Q: The target is an S-protein homolog from rosids, with this sequence: MTTRSLWFLTMFLLVLSRCEGWMFPKTQTVNVTNVLGLDLTVHCKSKDDDLGVKLLHHNGYFTFRFKPNFVDNTLFYCSFAWKNNFHWFDIYSVQRDDDKCDDNYCSWIVQPLGPCMWNKDKKIFNDCFPWNKA

The starting minibinder is: MSKKYRLYEEQNLDGIDVYVDYAESSDREYLLEIAKELAEDDDFPGVEYEEESDLYWVVKEDKDGTKYYIEEI

Co-folded model of the target and the binder:
Amino acid sequence: MTTRSLWFLTMFLLVLSRCEGWMFPKTQTVNVTNVLGLDLTVHCKSKDDDLGVKLLHHNGYFTFRFKPNFVDNTLFYCSFAWKNNFHWFDIYSVQRDDDKCDDNYCSWIVQPLGPCMWNKDKKIFNDCFPWNKA
Amino acid sequence: MSKKYRLYEEQNLDGIDVYVDYAESSDREYLLEIAKELAEDDDFPGVEYEEESDLYWVVKEDKDGTKYYIEEI
């Protein structure tokens, strides 16, 4: 095998590896942990899927994994209910979250004023958001 | 020292893997009763130990792909 042939094979393999992520989107993991100190009911949906109602005790969690669709801009939205509180939040949005999750792992804690995402650079839950407006 | 166990839910919903941590207890039978109620158990096949994965219980999995695991922690 000549050095020219090896060089072309190497360049071809490098091109294929760069396109792999675009053609085969990576699985995202979303985790939602209840830190309210009381029971939380979470119900998550997308355009095509209903993940069902989940009851989370304090420090309980709900996790789901999926491959995002960048054409339809994958969106998961959830209701959060505890005591006399009821709120909505977009727990995953391709536009907001594609570059924020820690190695395709998007971790949230649920606090009374809104959820906070794990900040991969600071290693703390300080990316906090208000609940969606009613 | 008594052993502790944790009850998980796992399901696959059309390519979405879903996991829930429901409860932990030192009383395995208590967790099994919870799993039976969650499975809505007319079709519940019973509890089995799955040696390959070292799980103590595998609950019915063919209803919407939902399984419940009780695992020692």

A: All structures and binding outcomes here are computational estimates, and none has been measured.

Q: With the starting design as the template, what do E9Q, D14N and D21V do?

A: Predicted binding stays about the same, so the template is kept. In the binder's first strand, Gln9 gives up the salt bridge that Glu9 makes with target Lys54. In the following loop, Asn14 replaces a like-charge pairing with target Asp49 by a hydrogen bond. Val21, in the second strand, meets target Tyr61 much as Asp21 does. A loss and a gain may be cancelling.

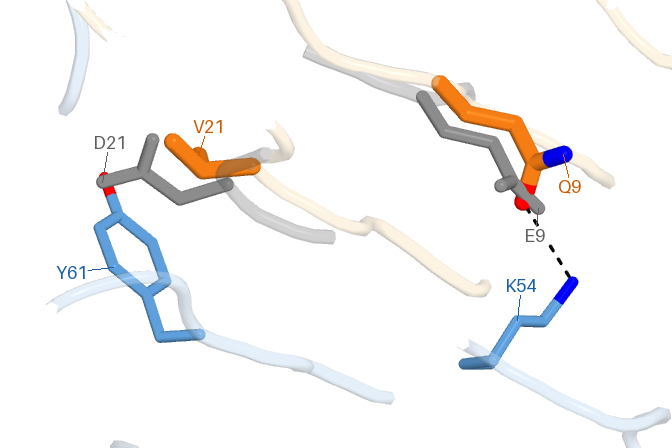
D21V and E9Q near target Lys54 and Tyr61, with the old binder laid onto the new pose, old side chains gray, new ones orange and target residues blue. Each close-up shows one of several predicted models, with close polar atoms joined by dashes; the text follows the consensus of the predictions, so the two can differ.

Q: What about D21M alone?

A: The modelled interaction gets stronger, and this mutant becomes the template. Like aspartate, methionine makes a backbone hydrogen bond with target Tyr61 and rests against that residue. Since the contacts are of the same kind, the likely explanation is that a long, uncharged side chain suits an aromatic neighbour better than a carboxylate does.

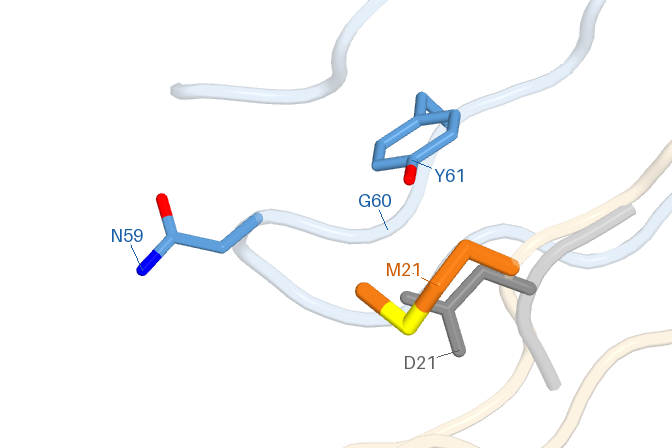
D21M beside target Asn59, Gly60 and Tyr61.

Q: How do Y8R, V18A and Y19W fare?

A: This mutant is predicted to bind worse and is set aside. Arg8 loses the hydrogen bond from binder Tyr8 to target Tyr61. On the second strand, Ala18 touches target Phe64 as well as Phe62, and Trp19 reaches target Arg65 while keeping its contacts with Thr63. However, binder Asp17 loses a salt bridge to that arginine. The lost polar contacts may outweigh the added packing.

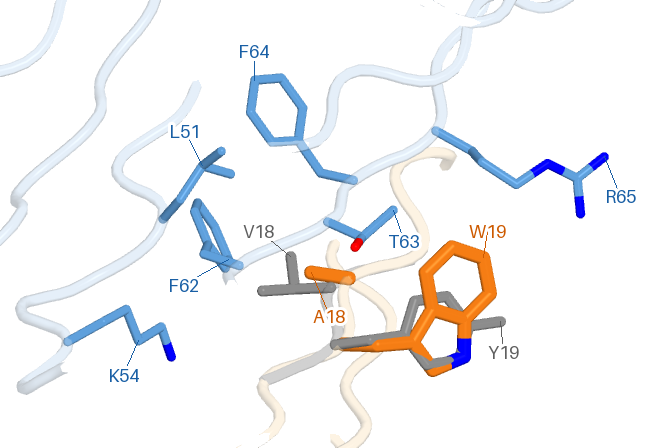
Y19W and V18A with target Phe62, Thr63, Phe64 and Arg65.

Q: What happens with L13I, V18T and A23V?

A: Together they are predicted to strengthen binding, and all three enter the template. Ile13 lies against target Leu51, as leucine does. Thr18 keeps valine's contact with target Phe62 and adds Phe64, while position 23 has no stable partner before or after. All three new residues are beta-branched, a shape that suits strands, so a steadier binder sheet could contribute. No single mutation can take the credit.

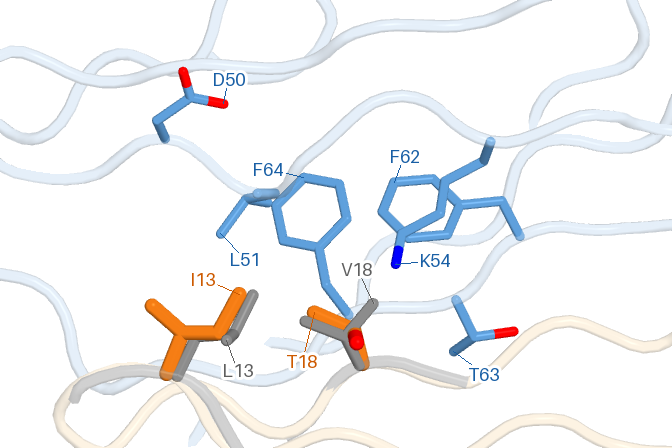
V18T and L13I near target Leu51, Phe62 and Phe64.

Q: And D14N, Y19L and D54Q?

A: This is expected to be a far weaker binder, so the template stands. There, binder Asp14 sits near target Asp49, Tyr19 pairs with the backbone of target Thr63 and leans on Thr63 and Arg65, and Asp54, in the binder's fourth strand, has no lasting target contact. The mutant cannot be placed reliably on the target, so contacts cannot show which mutation is responsible.

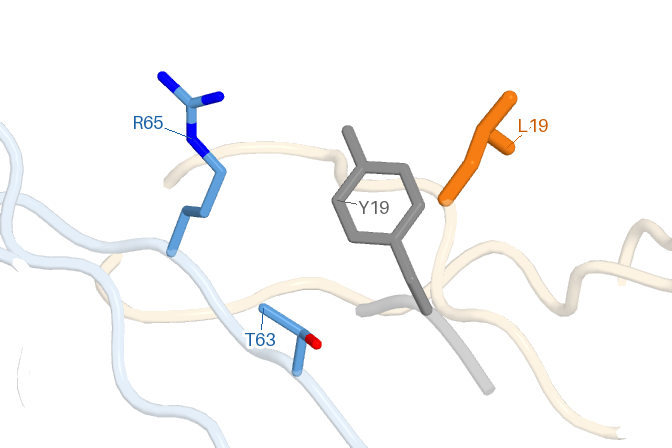
Y19L near target Thr63 and Arg65, with the mutant laid onto the earlier design's pose.

Q: What if D14N is paired with V20T?

A: The pair is predicted to bind better and is carried forward. Asn14 hydrogen-bonds to target Asp49, plausibly relieving repulsion between two acids. Thr20 only grazes target Lys54 and Phe62, where valine sits snugly, but the strand engages further along. Binder Tyr22 gains packing with target Leu55 and a backbone hydrogen bond with His57, which binder Val23 now also touches. Binder Tyr8 lets go of target Tyr61. The longer strand pairing may more than repay that loss.

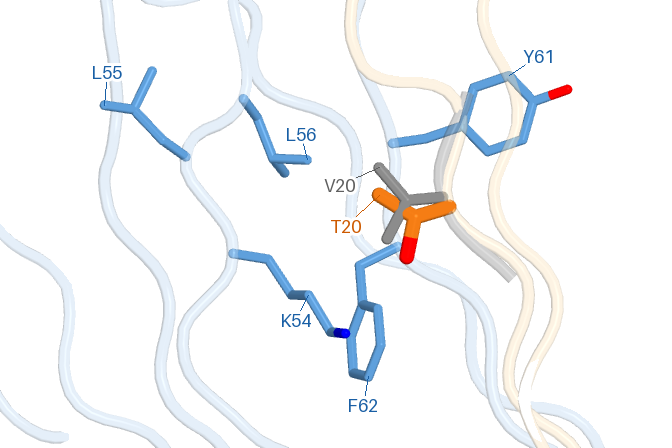
V20T among target Lys54, Leu55, Leu56, Tyr61 and Phe62.

Q: What comes of E37K, K60R and E61P?

A: The modelled interaction is essentially unchanged, and none is kept. Binder position 37 lies in the first helix, and 60 and 61 lie in a loop. None holds a contact with the target before or after, which probably explains why even a charge reversal makes little difference.

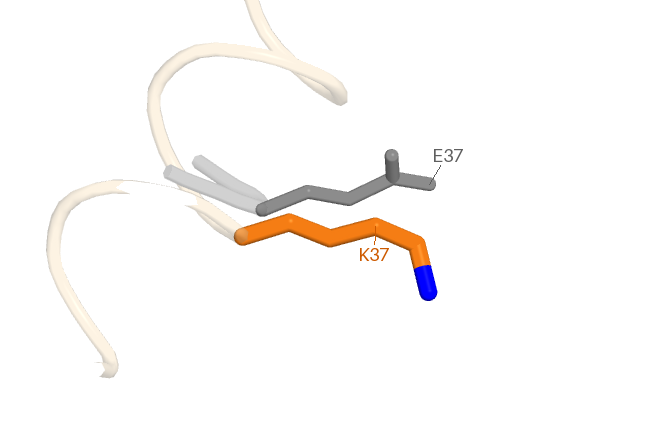
E37K, with no target residue close enough to be drawn.

Q: How about E9Y, I13V and D17S?

A: They are predicted to weaken binding and are dropped. Tyr9 cannot replace the salt bridge to target Lys54, the shorter Val13 no longer rests on target Leu51, and Ser17 loses the backbone hydrogen bond to target Arg65. Binder Thr18 also shifts from target Phe62 toward Leu51 and Lys54, and binder Tyr19 loses its side-chain packing. With several anchors disturbed at once, the cost cannot be divided among the mutations.

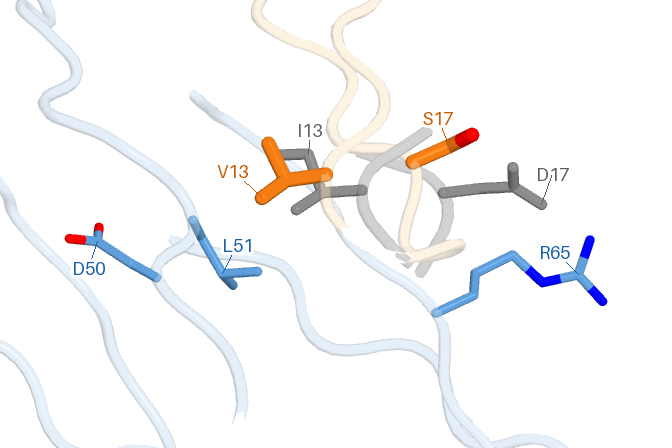
D17S and I13V with target Asp50, Leu51 and Arg65.

Q: What do K60R and I73V do together?

A: They make no real difference to predicted binding, so the template stays. Both are conservative swaps in binder loops, one keeping a positive charge and the other a branched hydrocarbon. Neither the old nor the new residues engage the target steadily.

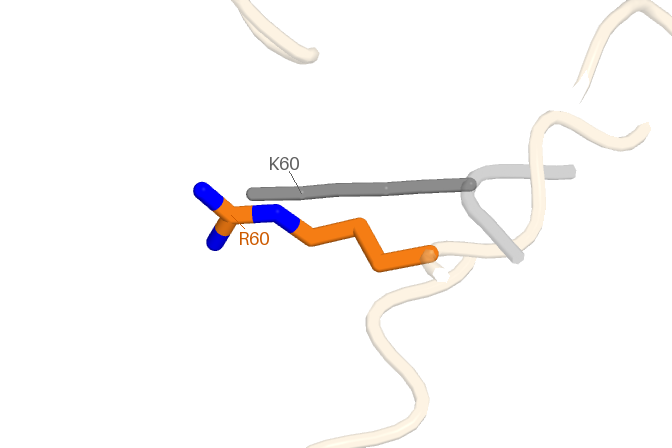
K60R, with no target residue near enough to show.

Q: And Q11E with V23M?

A: This mutant is expected to bind about as well as the template and is not adopted. On the first strand, Glu11 turns glutamine's hydrogen bond with target Lys54 into a salt bridge, while Met23 lies against target His57 as valine does. That lysine already pairs with binder Glu9, so a second acid may add little.

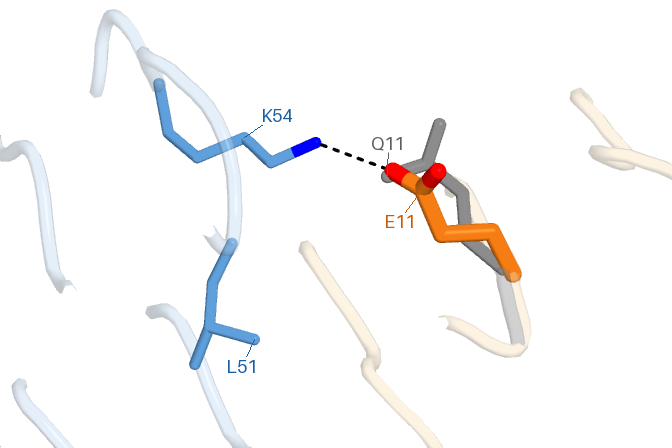
Q11E beside target Leu51 and Lys54.

Q: What is the effect of R6K, E9A and D17L?

A: The modelled interaction gets weaker, and the template is retained. Lys6, like arginine, only brushes target Tyr61. Ala9 loses the salt bridge to target Lys54. Leu17 preserves the backbone hydrogen bond with target Arg65, but binder Tyr19 slips off that arginine. Removing acids near two positive target residues is a plausible cause, though neither removal is tested alone.

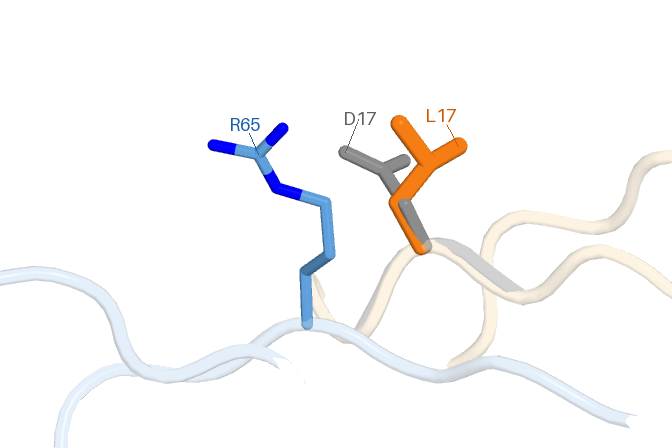
D17L next to target Arg65.

Q: What about Q11A, A35M and K36N?

A: Predicted binding holds level, and the template does not change. Ala11 gives up the hydrogen bond to target Lys54, while binder Thr20 settles against that lysine. Helix positions 35 and 36 stay out of the interface. This suggests that the Gln11 hydrogen bond is dispensable, at least with Glu9 present.

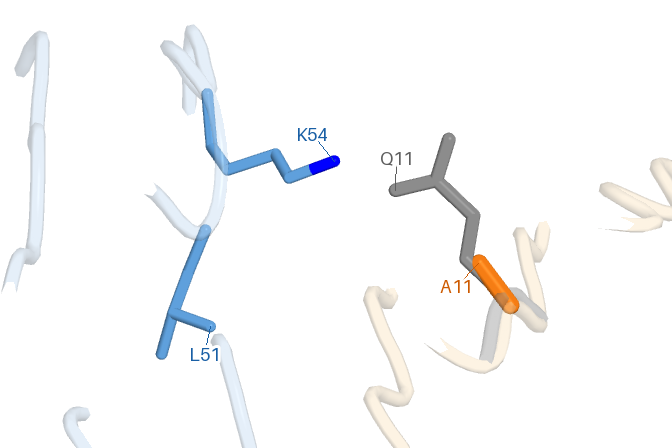
Q11A near target Leu51 and Lys54.

Q: Suppose Q11A comes with Y19E and E33K?

A: The mutant is predicted to bind much like the template, which stays in place. Ala11 again releases target Lys54, and Lys33 in the binder's helix has no target partner. Glu19 loses tyrosine's packing against target Thr63 and Arg65, but keeps the backbone bond to Thr63 and adds a hydrogen bond to target Tyr61. The new polar contact may compensate, or the ring may simply contribute little.

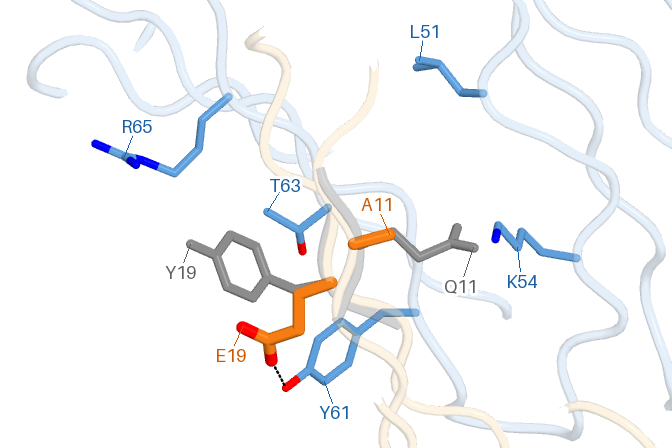
Y19E and Q11A with target Lys54, Tyr61, Thr63 and Arg65.

Q: How do I16F, D17L and M21F turn out?

A: They are predicted to weaken binding greatly and are discarded. In the template, Ile16 nestles among target Asp49, Leu51 and Phe76, while Asp17 and Met21 pair with the backbones of target Arg65 and Tyr61. The mutant has no trustworthy bound arrangement. Two bulky rings might crowd the pairing strand, but that is conjecture, and D17L could also contribute.

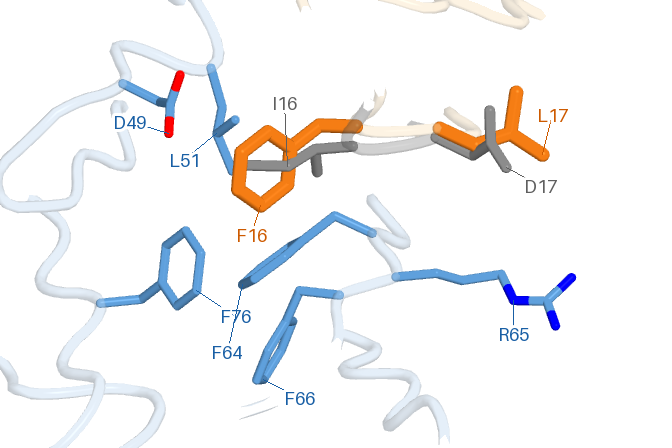
I16F and D17L with target Asp49, Leu51, Phe64, Arg65 and Phe76.

Q: What does Y19L do by itself?

A: It leaves the modelled interaction about where it is and is not kept. Leucine retains the backbone hydrogen bond with target Thr63 but lacks tyrosine's packing on Thr63 and Arg65, so the backbone seems to matter more here than the ring. The large predicted loss with D14N, Y19L and D54Q may therefore reflect D54Q, the combination or the earlier template.

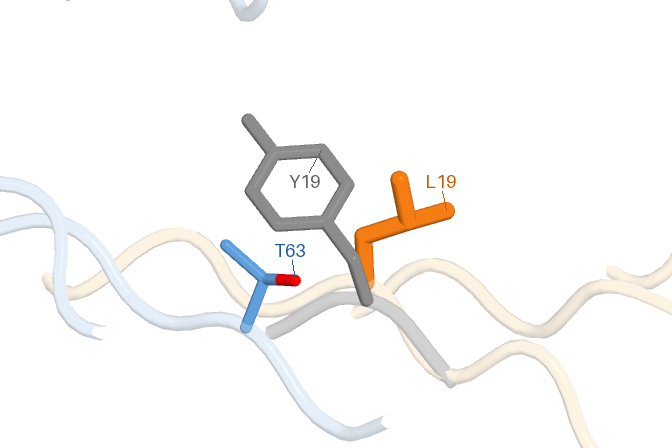
Y19L beside target Thr63, with the old binder laid onto the new pose.

Q: What happens with E9L, Q11V and V23R?

A: This mutant is predicted to bind far worse, so the template is unchanged. Leu9 and Val11 remove both the salt bridge and the hydrogen bond to target Lys54. Nearby, binder Ile13, Asn14 and Ile16 lose their respective contacts with target Leu51, Asp49 and Phe76. Arg23 trades packing for a hydrogen bond with target His57, and binder Arg6 and Tyr8 bond to target Tyr61, apparently without making up the deficit. Depriving the lysine of both polar partners may unsettle that end of the interface.

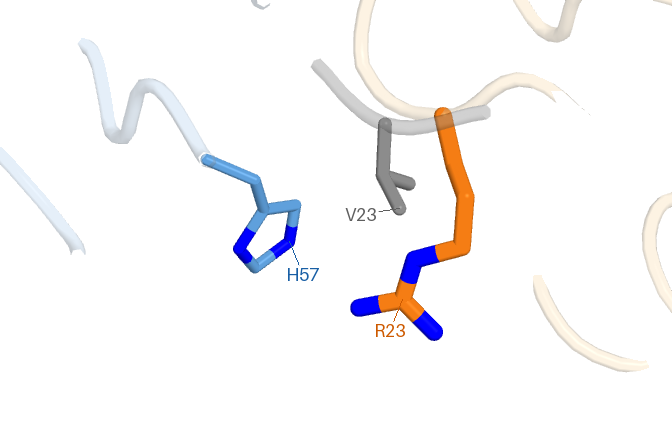
V23R next to target His57.

Q: And D42G, L55I and I73V?

A: The result is expected to be a stronger binder, and it becomes the template. Binder positions 42 and 73 are in loops and 55 is in the fourth strand, all without stable target contacts before or after. The contacts do not explain the gain, though an effect on the binder's own fold is possible.

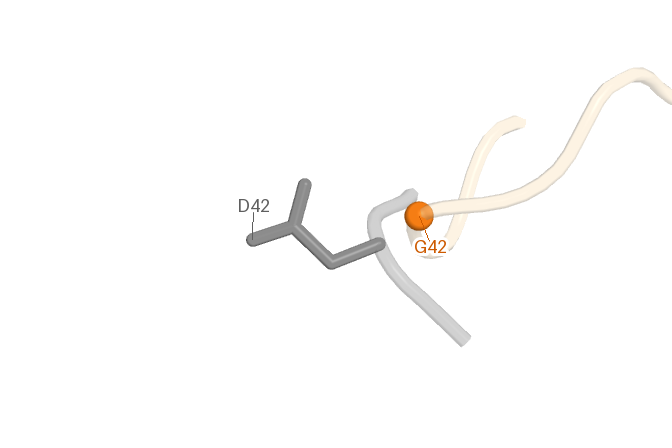
D42G, with no target residue within drawing distance.

Q: Which design is best overall?

A: This latest template, which is predicted to bind far better than the start. It carries L13I, D14N, V18T, V20T, D21M, A23V, D42G, L55I and I73V, and its sequence is: MSKKYRLYEEQNINGIDTYTMYVESSDREYLLEIAKELAEDGDFPGVEYEEESDIYWVVKEDKDGTKYYIEEV

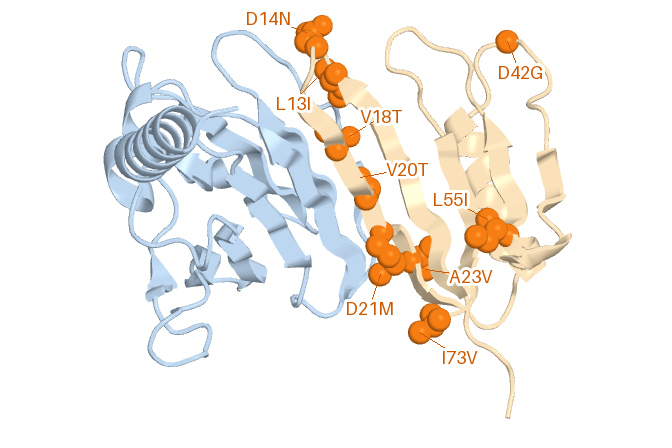
The whole final complex, with the target pale blue, the binder pale orange and side chains that differ from the start as orange spheres.

Q: What does this target want from a binder?

A: The predictions favor a strand that pairs with the target's backbone, joining binder positions 17, 19, 21 and 22 to target Arg65, Thr63, Tyr61 and His57. Along it, methionine at 21 against target Tyr61 is the only gain traced to a single mutation. The best design also sets Ile13, Ile16 and Thr18 against the hydrophobic patch of target Leu51, Phe62, Phe64 and Phe76, suggesting that modest, branched side chains suit it. Neutral Asn14 facing target Asp49 is favored in combination with Thr20, and an acid at 9 is worth keeping opposite target Lys54. Binder positions 11 and 19 appear more tolerant.

The predictions argue against removing both polar partners of target Lys54, replacing binder Asp17, or putting large rings at both 16 and 21. Each of those warnings comes from mutants with several mutations, so it applies most firmly to the combinations tried.